The starting design was an antibody Fv that sat over the active-site region of an archaeal thioredoxin, with its third heavy-chain loop, CDR-H3, lying along the target surface.

Target sequence: MADVNDDNFKEEVTEKSEEMPVLVDFWAPWCPPCLMLAPVLEEAVEEFKNKLLLIKANTNECRITSNEYKVSAIPNVKLFKNGKVISEFLGFKTKEQIIKWLKEKL

Starting design: VH: EVQLVESGGGLVQPGGSLRLSCAASGFTADYSLDHWVRQAPGKGLEWVASILPDFSPTSYADSVKGRFTISADTSKNTAYLQMNSLRAEDTAVYYCARLERDTLGMSFDGPGVRLEYWGQGTLVTVSS VL: DIQMTQSPSSLSASVGDRVTITCRASQSTDVPVAWYQQKPGKAPKLLIYSYSKLYSGVPSRFSGSRSGTDFTLTISSLQPEDFATYYCQQYANGLLTFGQGTKVEIK

Modelled complex:
Amino acid sequence: MADVNDDNFKEEVTEKSEEMPVLVDFWAPWCPPCLMLAPVLEEAVEEFKNKLLLIKANTNECRITSNEYKVSAIPNVKLFKNGKVISEFLGFKTKEQIIKWLKEKL
Amino acid sequence: EVQLVESGGGLVQPGGSLRLSCAASGFTADYSLDHWVRQAPGKGLEWVASILPDFSPTSYADSVKGRFTISADTSKNTAYLQMNSLRAEDTAVYYCARLERDTLGMSFDGPGVRLEYWGQGTLVTVSS
Amino acid sequence: DIQMTQSPSSLSASVGDRVTITCRASQSTDVPVAWYQQKPGKAPKLLIYSYSKLYSGVPSRFSGSRSGTDFTLTISSLQPEDFATYYCQQYANGLLTFGQGTKVEIK
Repeated sequence: MADVNDDNFKEEVTEKSEEMPVLVDFWAPWCPPCLMLAPVLEEAVEEFKNKLLLIKANTNECRITSNEYKVSAIPNVKLFKNGKVISEFLGFKTKEQIIKWLKEKL
Repeated sequence: EVQLVESGGGLVQPGGSLRLSCAASGFTADYSLDHWVRQAPGKGLEWVASILPDFSPTSYADSVKGRFTISADTSKNTAYLQMNSLRAEDTAVYYCARLERDTLGMSFDGPGVRLEYWGQGTLVTVSS
Repeated sequence: DIQMTQSPSSLSASVGDRVTITCRASQSTDVPVAWYQQKPGKAPKLLIYSYSKLYSGVPSRFSGSRSGTDFTLTISSLQPEDFATYYCQQYANGLLTFGQGTKVEIK
């Protein structure tokens, strides 16, 4: 699982989402619900194997990108497809909620 | 008026157990991040544990992992600290503290964890 | 692990003095810092959060600043009610950490 920054977000997320959906977890080290969500999100994405890429964006290192995508609170999880955000959620969610959401959107 | 009130402190022997409660009243925010912080006599502040009450994710200081359990009952607006296998070094005043949140996330308008509200504390003494 | 080291451990000052307390993080991180005041026998009170934001009801003589891993609490004109112990605090990567405290005594 790769972390991205402002320098490579376009290549690693926007462009890759033209080939396969990319799920981006916008987070920060100072955010308790972000830290609690990370392992839950990894477990949920495992059910989708090669159908979905999971990428983390530390907002401390992605300030320009976070502003461009209007990230005003975290954790903010955005689903990219064909270069665009097609769905998102804000805040902590359970594994079951995330799987249901992904099944509805993919 | 918002208020946090700790209870359940007392004298206990090493190896014993004790359960602390933190009752919250007057709070209007939809969500919170709740904490226990302790202070040994004459010492500084030491964080113990945190919980997101609505979903029960928790975190703990290394010094208490495996011995202490933080939990919450949102229907009673109460957080708990179950303390097992108590040691002399657990002797402290135990404070509960709270950060209120409007959403299930953390806003960039005031980033970071801070302890906005504190109770008065409850004394736990662990001695033979 | 992130450690926060406060200096000085104690100080004495006169009413009207400018007081500066420093908290140093052991690692360079872009992680917000909060400051607390605690008087004997009382719970701590939040003063400053997010490096430099003044919490509601806190007098404007309190301010916070950051330079790299050094965080500073300043009291621009010390008042008698400012006798207390002050703590910095940070949260990162599952750990909530306080500095050791700085006791401010009024001459």

Binder residues carry H: or L: for the heavy or light chain, target residues have no prefix, and numbering is sequential along each chain. All structures were computed, and every outcome came from comparing predicted interfaces rather than from measurement.

The target's Trp30 was surrounded by H:Met106, H:Phe108, H:Pro111, L:Pro32 and L:Tyr91. The backbone of CDR-H3 formed hydrogen bonds with Ser72 and Ile74, while CDR-H2 covered Pro33, Met36 and Phe92. Each trial changed the best design so far, called the reference, and was compared with it.

## Trial 1: H:Met106 and L:Tyr91

This trial put asparagine in place of H:Met106, which touched Trp30, Cys31 and Pro33, and leucine in place of L:Tyr91, which touched Trp30, Pro32 and Leu35. The pair was predicted to be strongly affinity-reducing. No reliable pose emerged. Disturbing two nonpolar contacts around Trp30 was a plausible cause, though their shares could not be separated.

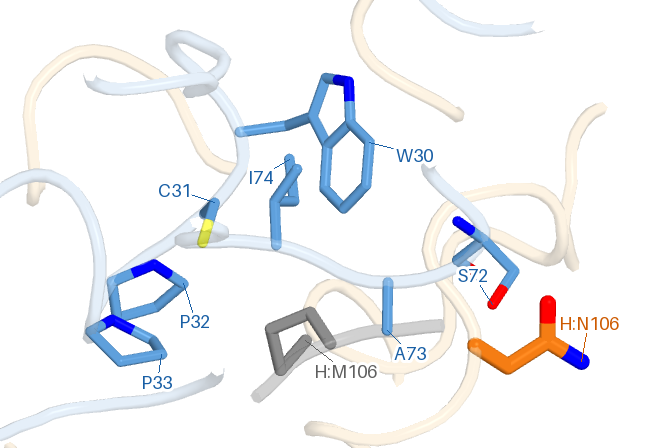
Asparagine (orange) in place of H:Met106 (gray), overlaid on the reference pose, with target residues including Trp30, Cys31 and Pro33 in blue. Each close-up shows one of several predicted models, with close polar atoms joined by dashes; only those that persist from model to model count as bonds in the text.

## Trial 2: H:Pro57 and L:Asn93

Valine went in place of H:Pro57, which lay against Met36 and Phe92, and serine in place of L:Asn93, whose backbone hydrogen-bonded to Pro29. One would expect this variant to bind more weakly than the reference. Serine kept the backbone bond, but valine reached only Met36, and H:Leu52 lost Pro33. Thinner CDR-H2 packing may have contributed.

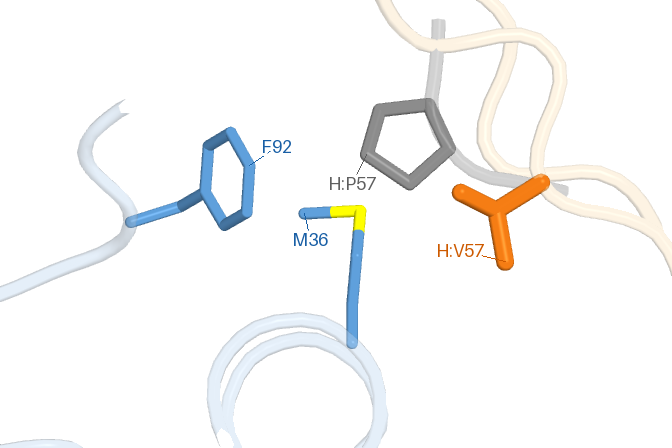
Valine in place of H:Pro57, beside Met36 and Phe92.

## Trial 3: H:Pro57 and H:Ser107

Asparagine was tried in place of the same H:Pro57, with valine in place of H:Ser107, which only grazed Trp30, Ser72 and Ala73. The prediction was that the pair weakened binding. Valine stayed marginal, and asparagine held Met36 without Phe92. H:Leu52 again lost Pro33, and new contacts from H:Phe55 to Met36 and H:Leu104 to Phe92 apparently did not compensate.

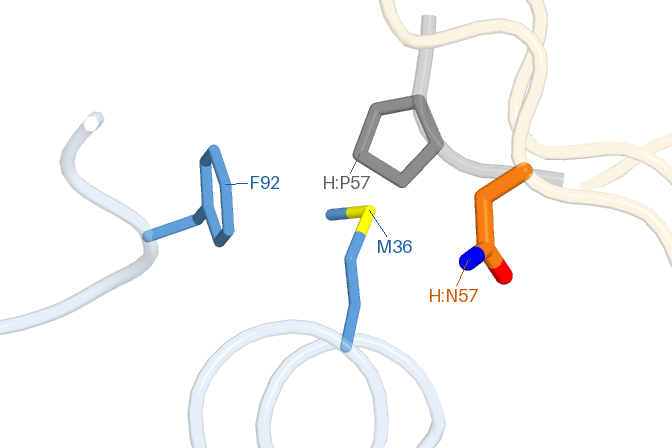
Asparagine in place of H:Pro57, beside Met36 and Phe92.

## Trial 4: H:Leu52

The only change was tyrosine in place of H:Leu52, which rested on Pro33 and Met36. Carrying it, the modelled complex appeared more stable, and this variant became the reference.

Tyrosine lay against Pro32 and Met36. H:Phe55 gained Met36, and H:Leu104 gained both packing and a backbone hydrogen bond with Phe92, although H:Pro57 lost Phe92 and H:Met106 lost Pro33. Aromatic rings pack well against proline and methionine, and this one probably helped the neighbouring loops settle.

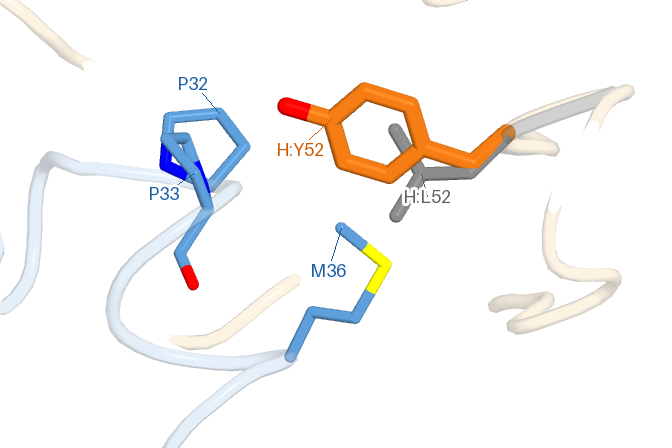
Tyrosine in place of H:Leu52, near Pro32, Pro33 and Met36, with the old binder overlaid on the new pose.

## Trial 5: H:Gly105 and H:Phe108

Tryptophan went in place of H:Gly105, which skimmed Pro33, Ile74, Pro75 and Gly91, and leucine in place of H:Phe108, which sat among Trp30, Thr59, Val71, Ser72 and Ile74. The pair was predicted to be affinity-enhancing, and both changes were carried forward.

Tryptophan reached Ala73 and Leu90, leucine kept all of phenylalanine's contacts, and H:Met106 regained Pro33. The gain could have come from added surface at H:105, an easier fit at H:108, or both.

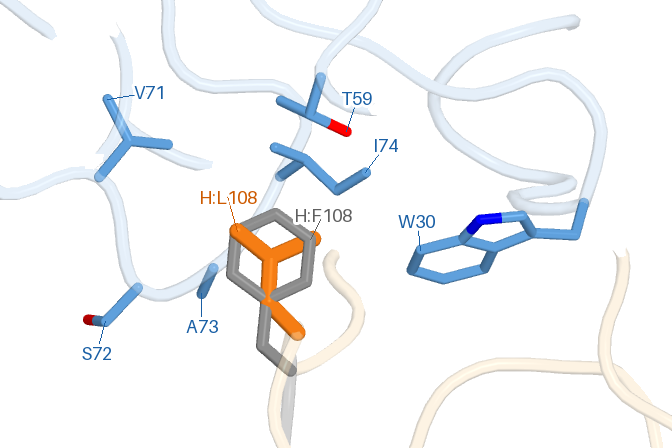
Leucine in place of H:Phe108, among Trp30, Thr59, Val71, Ser72 and Ile74.

## Trial 6: H:Trp105

Threonine was put in place of H:Trp105, which covered Ala73 and Leu90. One would expect this variant to bind about as tightly as the reference, which kept its tryptophan. Threonine held Leu90 but not Ala73, and H:Met106 lost Pro33. A large ring therefore seemed unnecessary here.

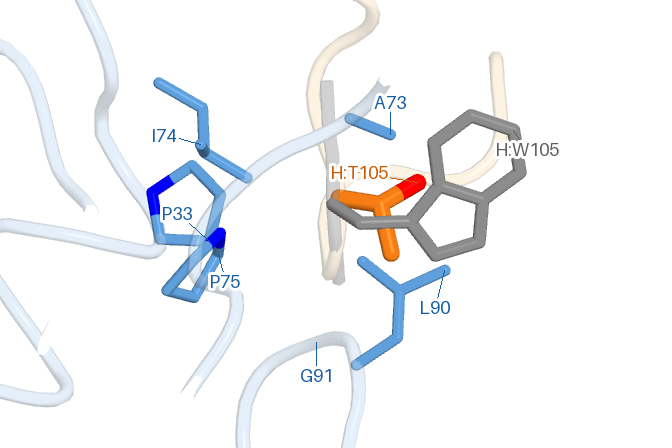
Threonine in place of H:Trp105, with Pro33, Ala73, Leu90 and Gly91.

## Trial 7: H:Phe55 and L:Tyr91

Tyrosine went in place of H:Phe55, which touched Met36 and Phe92, and methionine in place of L:Tyr91, which met Trp30, Pro32 and Leu35. The prediction was that these changes greatly weakened binding.

H:Tyr55 kept both partners, whereas L:Met91 only brushed Pro29, Trp30 and Pro32. Trp30 also lost H:Pro111 and picked up L:Val31. The missing ring at L:91 was the likelier cause, though this trial did not isolate it.

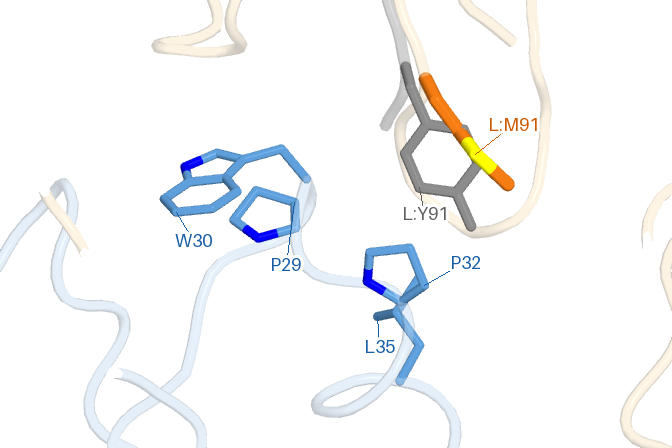
Methionine in place of L:Tyr91, with Pro29, Trp30, Pro32 and Leu35.

## Trial 8: L:Tyr91

Arginine alone was tried in place of L:Tyr91, against the same Trp30, Pro32 and Leu35. Carrying it, the modelled complex appeared far less stable than the reference. The binder could not be placed with confidence. A flexible, charged side chain was presumably a poor substitute for a flat ring on this nonpolar patch.

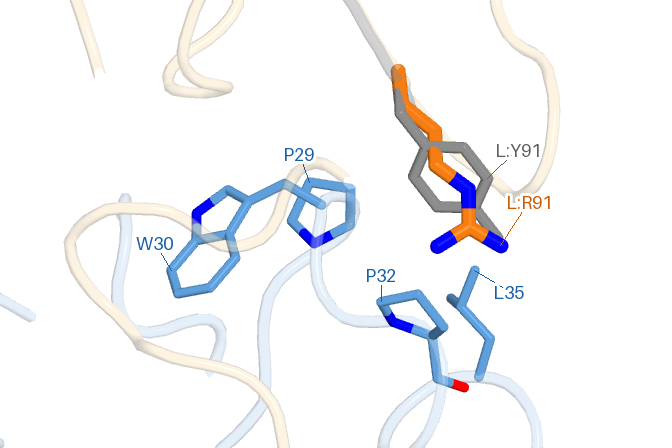
Arginine in place of L:Tyr91, overlaid on the reference pose beside Pro29, Trp30, Pro32 and Leu35.

## Trial 9: H:Met106 and H:Leu108

Leucine went in place of H:Met106, which spanned Trp30 through Pro33, and tyrosine in place of H:Leu108, which contacted Trp30, Thr59, Val71, Ser72 and Ile74. The computed effect was strongly affinity-reducing.

Both backbone hydrogen bonds survived. However, H:Leu106 lost Pro32, and H:Tyr108 lost Val71 while gaining a hydrogen bond to Thr59. Branched leucine may have followed the surface less well than methionine, or burying the hydroxyl may have cost more than its new bond repaid.

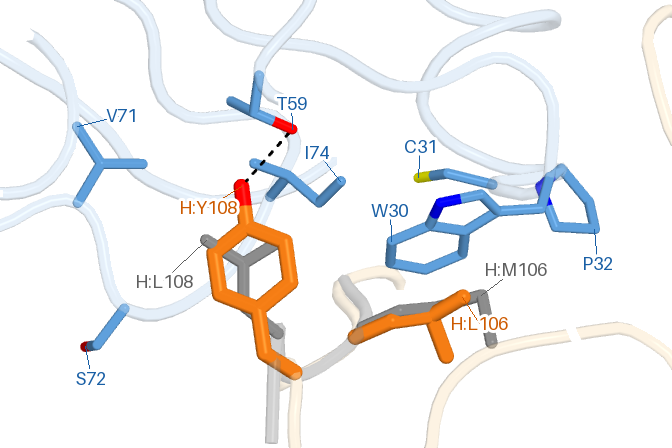
Leucine in place of H:Met106 and tyrosine in place of H:Leu108, with Trp30, Pro32, Thr59, Val71 and Ile74.

## Trial 10: H:Phe55 and L:Asn93

This trial put methionine in place of H:Phe55, against Met36 and Phe92, and aspartate in place of L:Asn93, which bonded to Pro29. The prediction was that binding stayed about the same, and neither change was kept. The contacts all persisted, probably because methionine offered similar nonpolar surface and the bond to Pro29 used only backbone atoms.

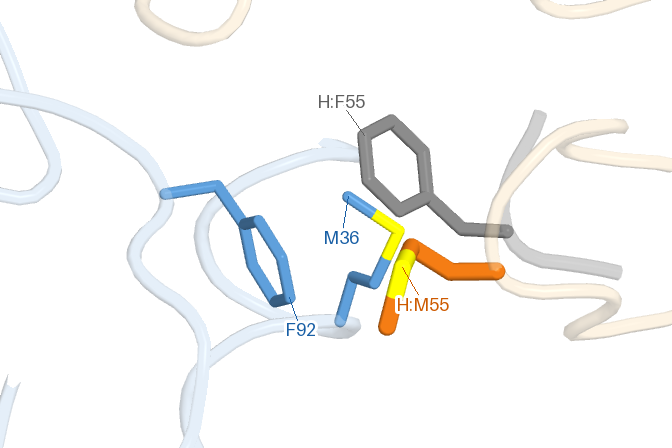
Methionine in place of H:Phe55, beside Met36 and Phe92.

## Trial 11: L:Pro32 and L:Gly94

Isoleucine went in place of L:Pro32, which leaned on Trp30, and proline in place of L:Gly94, which scarcely reached Leu35. One would expect this variant to bind far more weakly than the reference. There was no dependable pose to inspect. Removing one proline and adding another could have reshaped either light-chain loop.

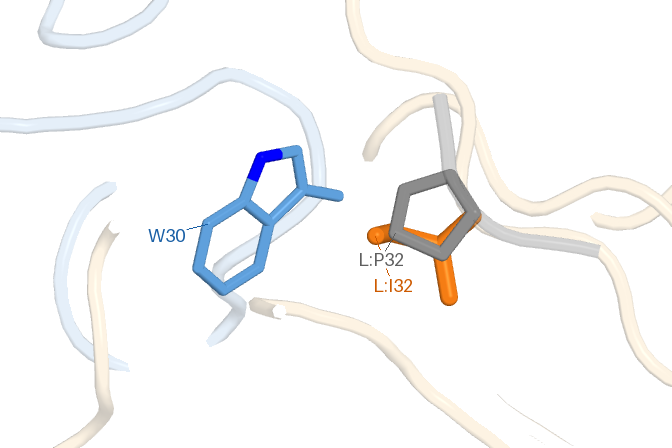
Isoleucine in place of L:Pro32, overlaid on the reference pose beside Trp30.

## Trial 12: L:Pro32

Next came leucine alone in place of L:Pro32, beside Trp30. The prediction was that it weakened binding. Leucine still touched Trp30, and H:Trp105 gained Gly91, but H:Pro111 lost Trp30 and L:Asp30 lost its backbone hydrogen bond to Asn60. Leucine's shape seemed to disturb the surrounding fit.

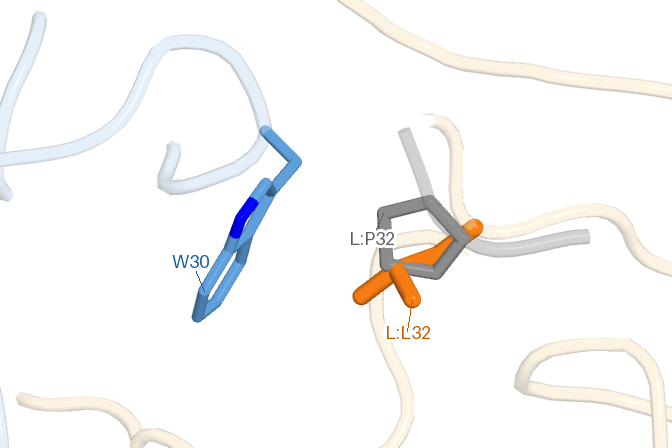
Leucine in place of L:Pro32, beside Trp30.

## Trial 13: H:Leu33 and L:Ala92

Methionine went in place of both H:Leu33, which touched the target's Pro32, and L:Ala92, which grazed Pro29. Carrying the pair, the modelled complex appeared about as stable as the reference, which was retained. H:Met33 kept Pro32 and L:Met92 settled against Pro29, while L:Asp30 lost packing with Asn60. These small shifts may have cancelled.

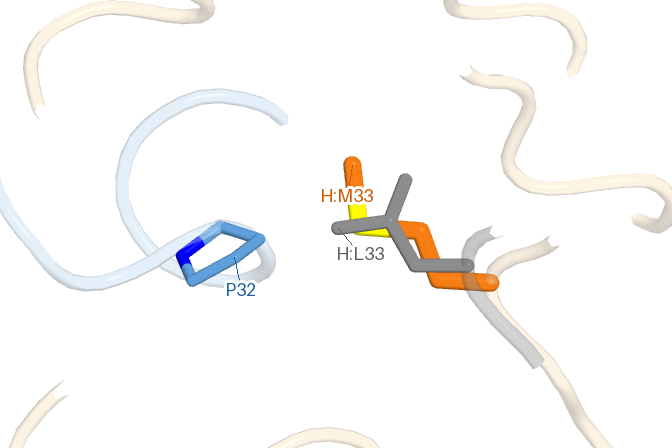
Methionine in place of H:Leu33, beside the target's Pro32.

## Trial 14: H:Pro57 and H:Gly110

Alanine went in place of H:Pro57, which by now touched only Met36, and aspartate in place of H:Gly110, which had no lasting contact with the target. The pair was predicted to be affinity-enhancing, and both changes entered the reference. Alanine still met Met36, and aspartate found no consistent partner. The contacts did not explain the gain, and neither change could be credited alone.

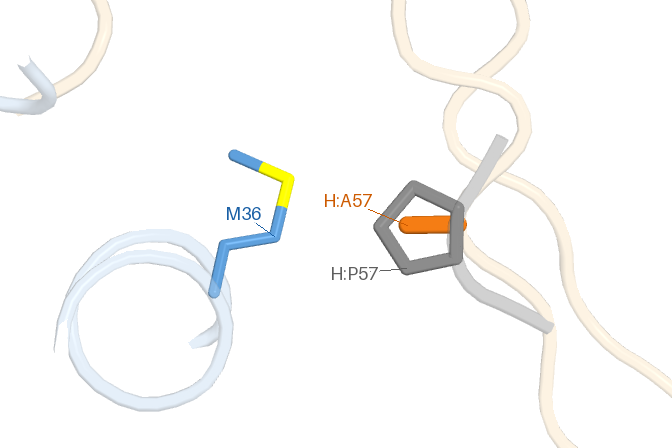
Alanine in place of H:Pro57, beside Met36.

## Trial 15: L:Pro32 and L:Tyr91

Tyrosine was put in place of L:Pro32, against Trp30, and phenylalanine in place of L:Tyr91, against Trp30, Pro32 and Leu35. One would expect this variant to bind about as tightly as the reference, and it was not adopted.

Both rings kept their predecessors' contacts. L:Asp30 traded its backbone hydrogen bond to Asn60 for another bond to that residue and came near the like-charged Glu61. The result suggested that the ring at L:91 mattered more than its hydroxyl, and that size alone did not explain leucine's cost at L:32.

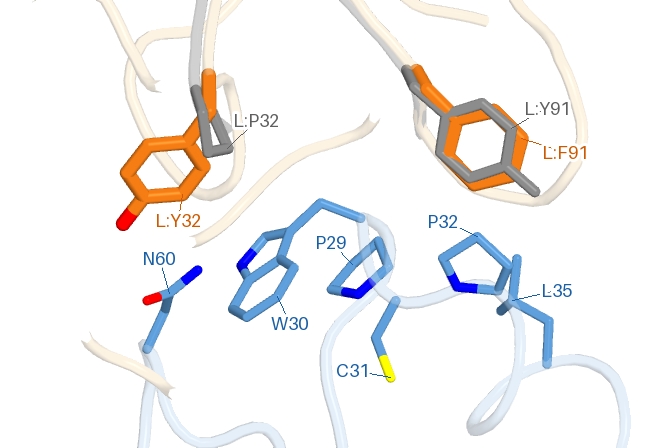
Tyrosine in place of L:Pro32 and phenylalanine in place of L:Tyr91, with the target's Trp30, Pro32, Leu35 and Asn60.

## The best design

The design from trial 14 was the best overall, carrying H:Tyr52, H:Ala57, H:Trp105, H:Leu108 and H:Asp110. It was predicted to bind far better than the starting design, and its interface was modelled with confidence.

Final design: VH: EVQLVESGGGLVQPGGSLRLSCAASGFTADYSLDHWVRQAPGKGLEWVASIYPDFSATSYADSVKGRFTISADTSKNTAYLQMNSLRAEDTAVYYCARLERDTLWMSLDDPGVRLEYWGQGTLVTVSS VL: DIQMTQSPSSLSASVGDRVTITCRASQSTDVPVAWYQQKPGKAPKLLIYSYSKLYSGVPSRFSGSRSGTDFTLTISSLQPEDFATYYCQQYANGLLTFGQGTKVEIK

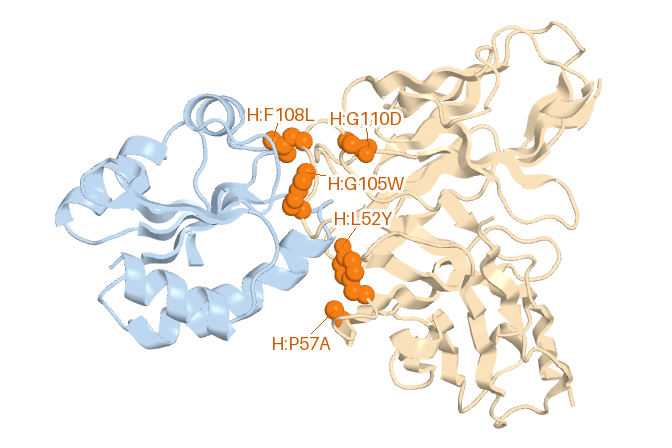
The whole final complex, with the target pale blue, the binder pale orange and the side chains that differ from the start as orange spheres.

The predictions favored a close nonpolar fit around the target's Trp30 and Pro32. That meant an aromatic ring at L:91, methionine at H:106 and a hydrophobic residue such as leucine at H:108, although the last two positions were only changed alongside others. Backbone hydrogen bonds to Ser72, Ile74 and Phe92 held CDR-H3 along the surface, and tyrosine was favored over leucine at H:52, against Pro32 and Met36. There was more freedom elsewhere: methionine was tolerated at H:33 and H:55, threonine at H:105 and aspartate at L:93.

The predictions argued against a nonaromatic residue at L:91 and against leucine at L:32, where proline served and tyrosine appeared acceptable. They also disfavored combining leucine at H:106 with tyrosine at H:108, or isoleucine at L:32 with proline at L:94. Every large predicted loss involved changing a residue that touched Trp30, so that enclosure was the part most worth preserving.